Engineer: The target is the molecular chaperone Hsp90 from Actinomycetes, possibly just one domain of it: MSKLFYRGPSLATLHTDYAARHRIDTEAPVTSESSVIVDATPAQVWEVMADLRNWPAWAPGYEVLELGEMAPGAEFRWRLGGVRITSRFAVVAPGRELTWSGVVFGYKAVDQQVLEALPGGRTRVTMRESLAGPLVSLFFGVDKLRAGHDRYLAALTTELTRRSAAHH

The starting design is an 83-residue minibinder: QSMLDVPEENVELITRILLDHFRAHPEHRPIVERRADAMPEDEQRDLDAAENEEELEILEALTVYPMLRLIARQREIDRARAQ

How does it sit on the target?

Analyst: Every structure and binding effect here is inferred by computation, and none is measured. The binder's first helix lays L13, I14 and I17 against a hydrophobic patch formed by the target's L135, L138 and F139. Its third helix brings V64, M67 and I71 to target F139, with P66, M67 and L70 against target F105. Binder E60 forms a salt bridge with target R7, and the backbone of the N-terminal loop hydrogen-bonds to target K144.

Engineer: What happens with L13N/V64S?

Analyst: It ranks far worse than the start. Binder L13 rested on target L138, and V64 on target L135 and F139. The variant cannot be placed reliably. Polar side chains probably suit this greasy surface poorly, though the trial does not separate the two mutations.

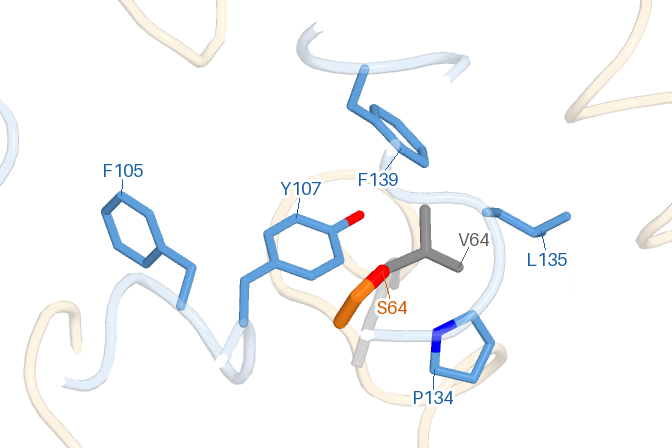
V64S is shown with the old side chain in gray, the new one in orange, and target F105, Y107, P134, L135 and F139 in blue. In every panel, a dashed line is a polar contact in that particular model; the text follows the consensus of the predictions, so the two can differ.

Engineer: And A61G, in the third helix?

Analyst: The calculation disfavors it. Alanine only grazed target R7 and P134, yet the glycine variant has no dependable pose. Glycine's flexibility may loosen a helix that supplies much of the interface.

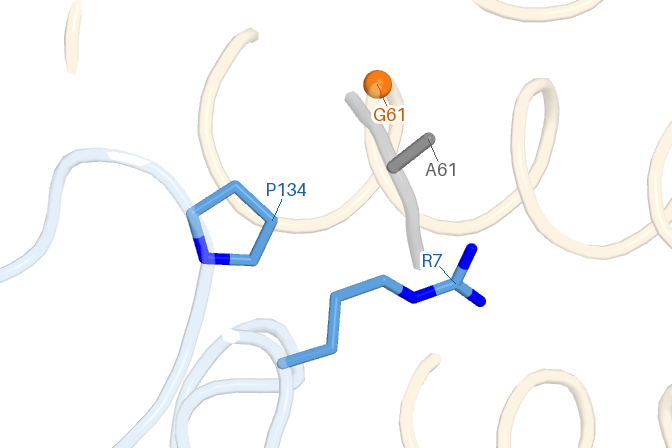
A61G is laid onto the earlier design's pose, beside target R7 and P134.

Engineer: How does M3K/M67V fare?

Analyst: It is predicted to bind far more weakly. Binder M3 lay against target V83 and F140, while M67 spanned target F105 and F139. No trustworthy pose emerges. A charge at the first site or a shorter, branched side chain at the second could each spoil hydrophobic packing.

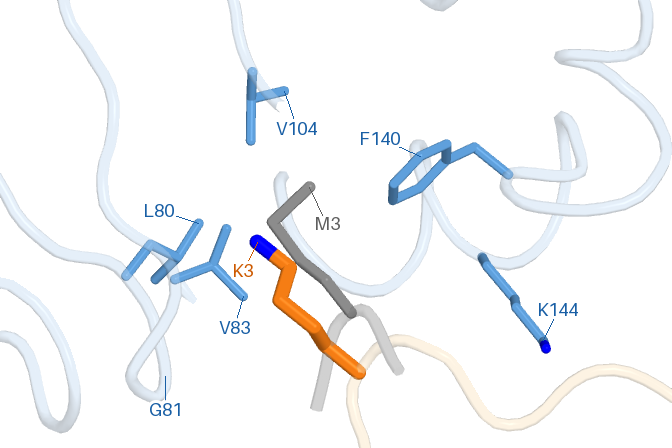
M3K appears with target L80, G81, V83, V104, F140 and K144.

Engineer: What about D42N/D46E, in the loop before the third helix?

Analyst: That pair ranks worse. Binder position 42 loses its backbone hydrogen bond to target R84, and binder L47 leaves target G106. Position 46 has no lasting contact either way, so a change in the loop's shape may be responsible.

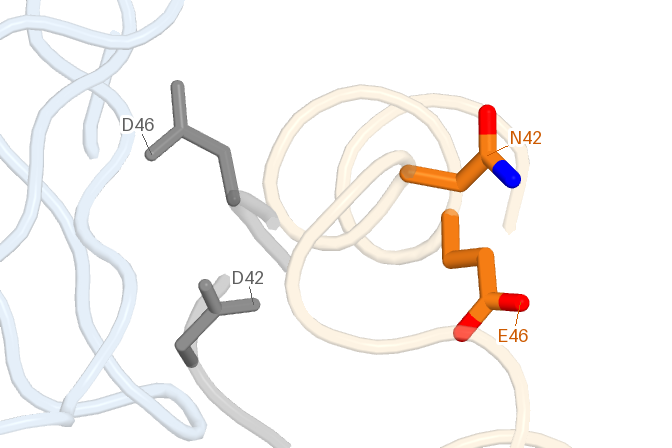
D42N/D46E is shown with the old binder laid onto the new pose and no target residue near enough to draw.

Engineer: What does S2Y/I14A do?

Analyst: It ranks far better and becomes the best design so far. Binder Y2 keeps the backbone hydrogen bond to target K144 and adds packing against target L80 and G148. In the first helix, I14 touched target L135, L138 and F139, whereas alanine meets only F139. The pose shifts: binder Q1 hydrogen-bonds to target G81, D48 reaches target S10 and M67 reaches target F140, while L47 leaves target G106. The smaller residue may let the binder settle differently, but neither mutation is tested alone. Both carry forward.

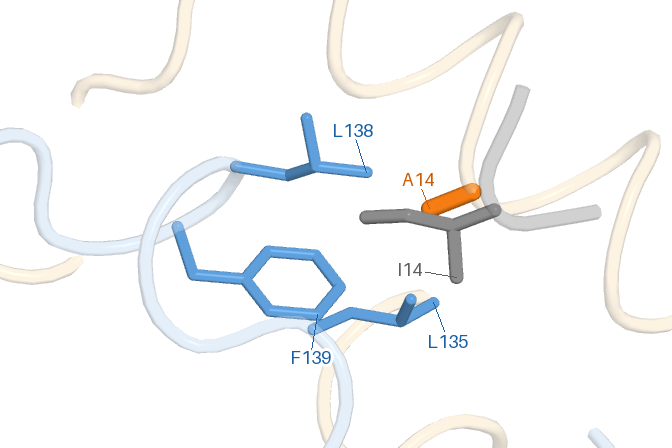
I14A is drawn with target L135, L138 and F139.

Engineer: On that background, what about H21D/M67L?

Analyst: It is strongly disfavored by the calculation. Leucine touches the same target residues as methionine, F105, F139 and F140, and binder position 21 stays off the interface. Binder V64 does lose target P134, but the contacts hardly explain so large a drop. Leucine's shape or aspartate's poor fit to a helix might contribute.

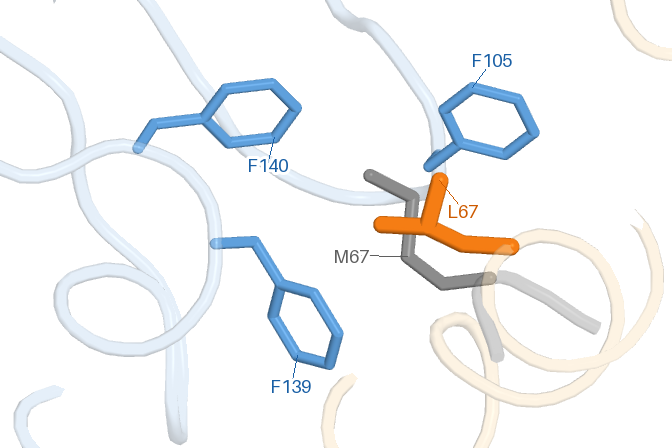
M67L is shown among target F105, F139 and F140.

Engineer: And L4V/L18V?

Analyst: Predicted binding is weaker. Binder L4 leaned on target V83, a contact valine does not keep, and position 18 engages the target in neither form. Binder Y2 and M3 lose target L80, and Q1 loses target G81, although Y2 gains target F140 and D5 a salt bridge with target K144. The shorter side chain may unsettle the N-terminal loop.

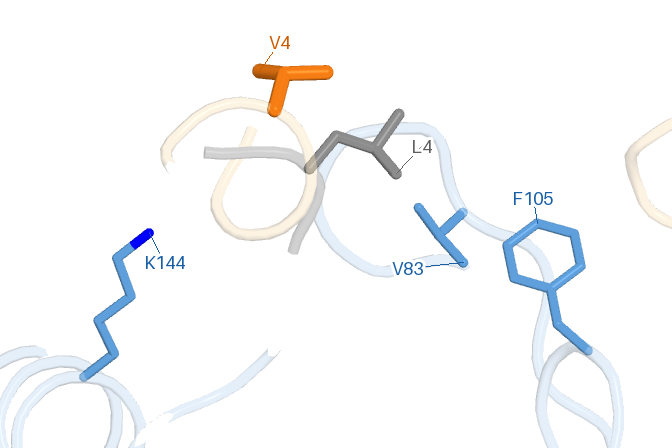
L4V appears with target V83, F105 and K144.

Engineer: How does H21F/Q44Y compare?

Analyst: It ranks about the same and is not kept. Binder Q44, in a loop, touched target V103, and tyrosine adds target L11 and G106. Binder F21 finds no steady partner, and Q1 loses its hydrogen bond to target G81. The wider contact at 44 brings no net gain in this pairing.

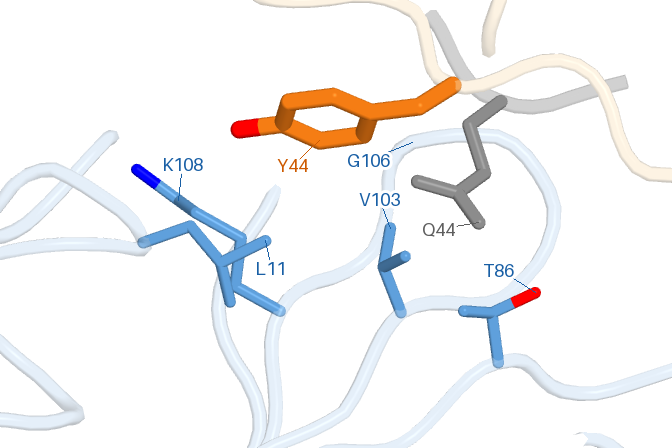
Q44Y is drawn with target L11, T86, V103, G106 and K108.

Engineer: What about D48F, in the same loop?

Analyst: It ranks far worse. Aspartate sat against target S10, hydrogen-bonded to the backbone of target L11 and formed a salt bridge with target K108. Phenylalanine trades all that for contact with target G106, and binder Y2 loses target L80. This site appears to want a small, charged hydrogen-bond acceptor.

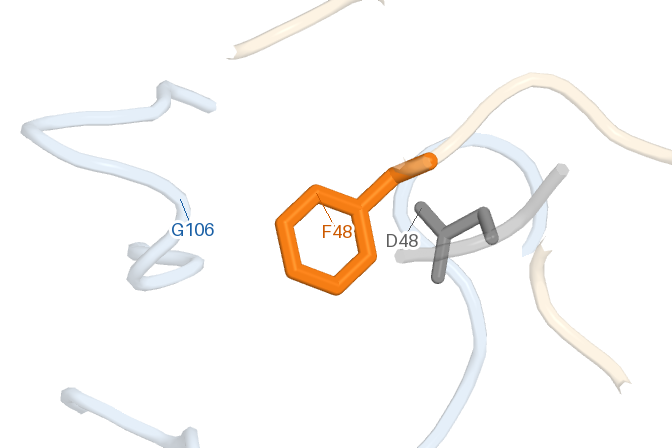
D48F is shown near target G106, with the old binder laid onto the new pose.

Engineer: And D42E/L68V?

Analyst: The calculation has no real preference, so neither is retained. Binder E42 still touches target R84 but loses the salt bridge, and valine keeps L68's contact with target F139. Binder E53 gains a salt bridge with target R7, while the N-terminus loses target L80 and G81. These changes may offset each other.

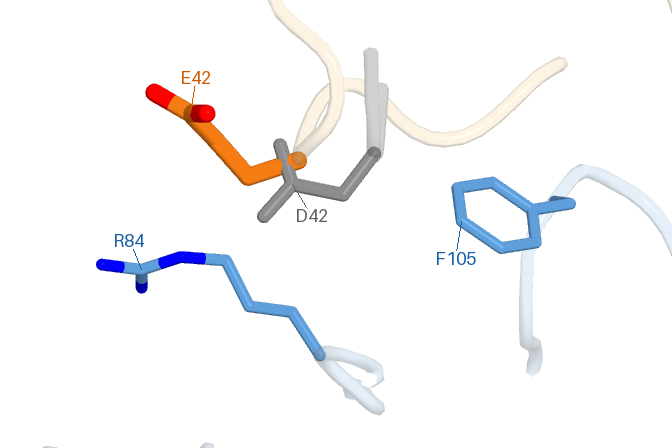
D42E appears beside target R84 and F105.

Engineer: What comes of L47D/T63G?

Analyst: It is predicted to bind more weakly. Binder position 47 exchanges contact with target P134 for a salt bridge with target K108, and R45 gains a hydrogen bond to the backbone of target F105. However, T63 rested on target Y107 and P134, whereas glycine only brushes F105. Lost packing or a more flexible third helix may outweigh the polar gains.

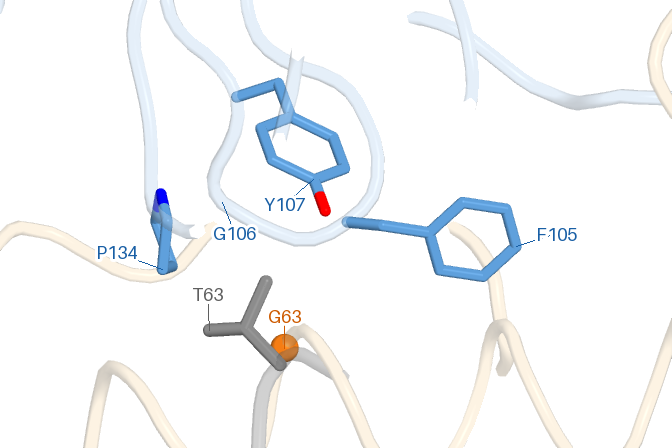
T63G is drawn with target F105, G106, Y107 and P134.

Engineer: How about M67A/I71T?

Analyst: The calculation heavily disfavors it. Binder M67 contacted target F105, F139 and F140, with I71 also against F139. The variant's placement is uncertain, but shrinking both side chains plausibly leaves those aromatic rings poorly covered.

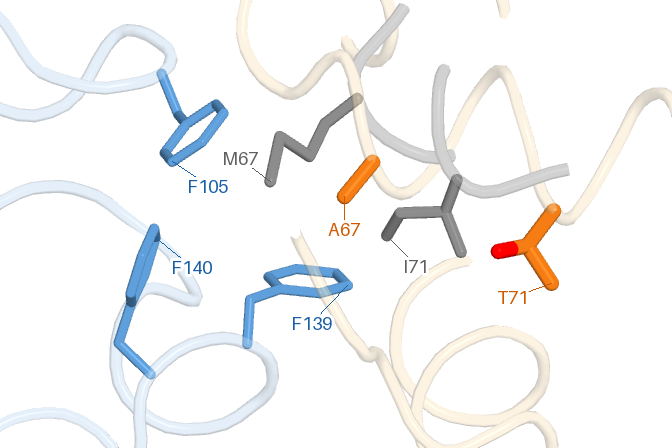
M67A/I71T is shown with target F105, F139 and F140.

Engineer: And M67W alone?

Analyst: Predicted binding is essentially unchanged, and methionine stays. Tryptophan keeps the same phenylalanines and also reaches target V83 and V104. Other contacts rearrange: for example, binder D42 moves from target R84 to T86, and D48 loses target S10. The site seems to accept a larger hydrophobic residue without rewarding it.

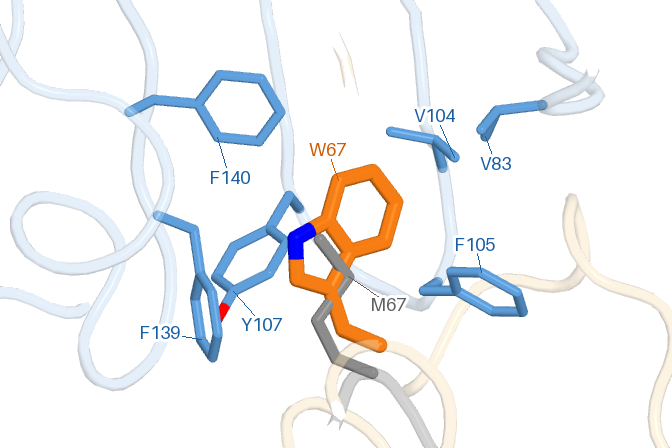
M67W appears with target V83, V104, F105, Y107, F139 and F140.

Engineer: What does Q44Y/V64M give?

Analyst: It ranks worse. Binder Y44 adds target L11 and K108 to the V103 contact, but M64 keeps only target L135, losing P134 and F139. Since Q44Y was tolerated in another pairing, a poor fit of the longer methionine is the likelier cause, though it is not isolated.

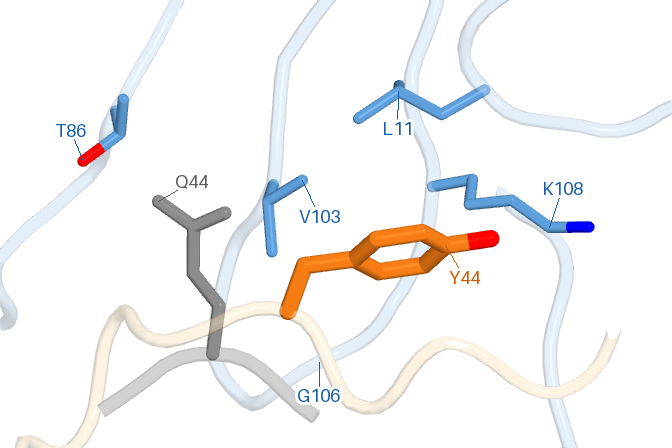
Q44Y is shown alongside target L11, T86, V103, G106 and K108.

Engineer: And R45V?

Analyst: It is favored by the calculation and joins the best design so far. In the binder's loop, arginine only skimmed target F105 and G106, and valine skims just G106. Binder E53 gains a salt bridge with target R7, while Y2 loses target L80. Direct contacts explain little here, so the effect may come through the loop's shape or charge.

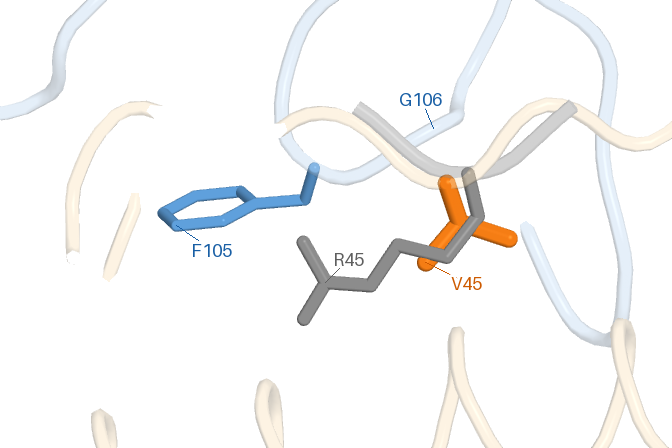
R45V is drawn near target F105 and G106.

Engineer: What about V64S by itself?

Analyst: It is predicted to bind far more weakly. Binder V64 nestled among target L4, P134, L135 and F139, while serine scarcely reaches the last two. Binder T63 also loses target P134 and M67 loses target F140, although Q44 gains target R84. This single mutation points to a need for nonpolar packing at 64.

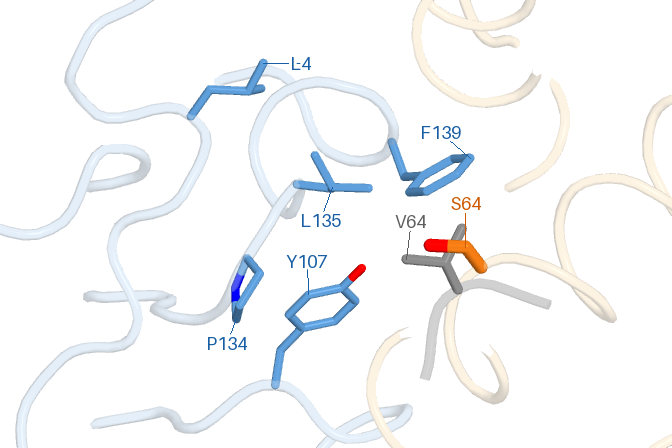
V64S appears with target L4, Y107, P134, L135 and F139.

Engineer: How does Y2S/P66L fare?

Analyst: It ranks better, and both mutations are kept. Binder Y2 had come to rest on target R151, and the restored serine only lightly meets target K144. Neither P66 nor L66 holds a steady target contact, so the contacts do not explain the gain. Replacing proline may steady the third helix, but the pair is not separated.

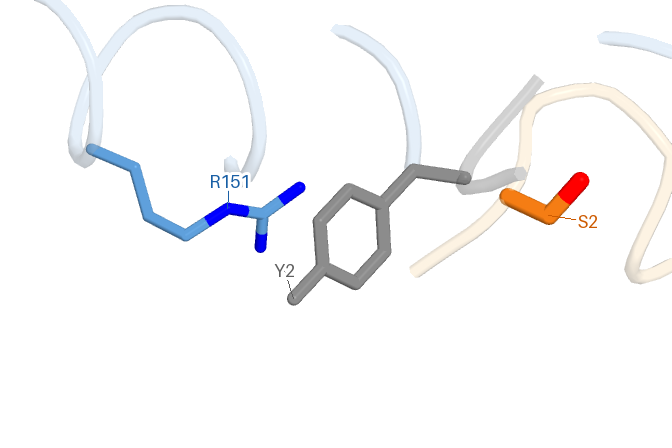
Y2S is shown with target R151.

Engineer: Which design is best overall?

Analyst: That last one. With position 2 back to serine, it differs from the start by I14A/R45V/P66L, ranks far better, and has a confidently predicted interface. Its sequence is: QSMLDVPEENVELATRILLDHFRAHPEHRPIVERRADAMPEDEQVDLDAAENEEELEILEALTVYLMLRLIARQREIDRARAQ

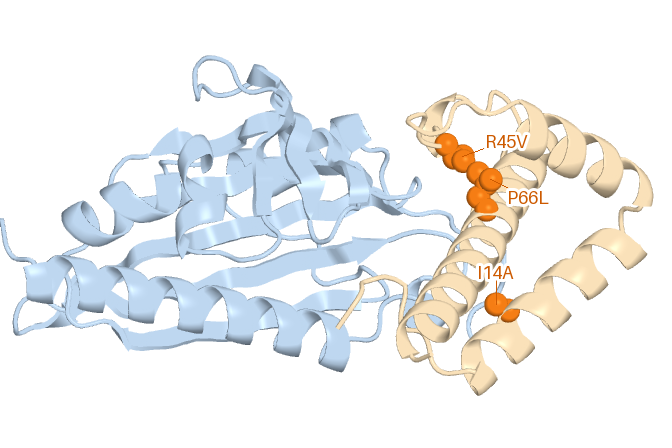
The whole final complex shows the target in pale blue, the binder in pale orange, and side chains that differ from the start as orange spheres.

Engineer: So what does this target want from a binder?

Analyst: The predictions favor hydrophobic cover over target F105, P134, L135, L138, F139 and F140. Binder position 64 does best with compact, nonpolar valine, and 67 with a long or large hydrophobic side chain, methionine or tryptophan. Binder T63, L68, L70 and I71 surround them, with L13, I17, M3 and L4 extending the cover. At the edges, the favored design has acidic residues: D48 by target K108 and the backbone of L11, and E53 and E60 by target R7.

The predictions also favor valine over arginine at binder position 45. Alanine at 14 and leucine at 66 belong to the best design, though each arrived with another mutation. The calculation argues against serine at 64, an aromatic replacement for D48, and glycine in the third helix, and every pair that shortens M67 ranks far worse. Bulk that merely adds contacts is no guarantee of tighter predicted binding.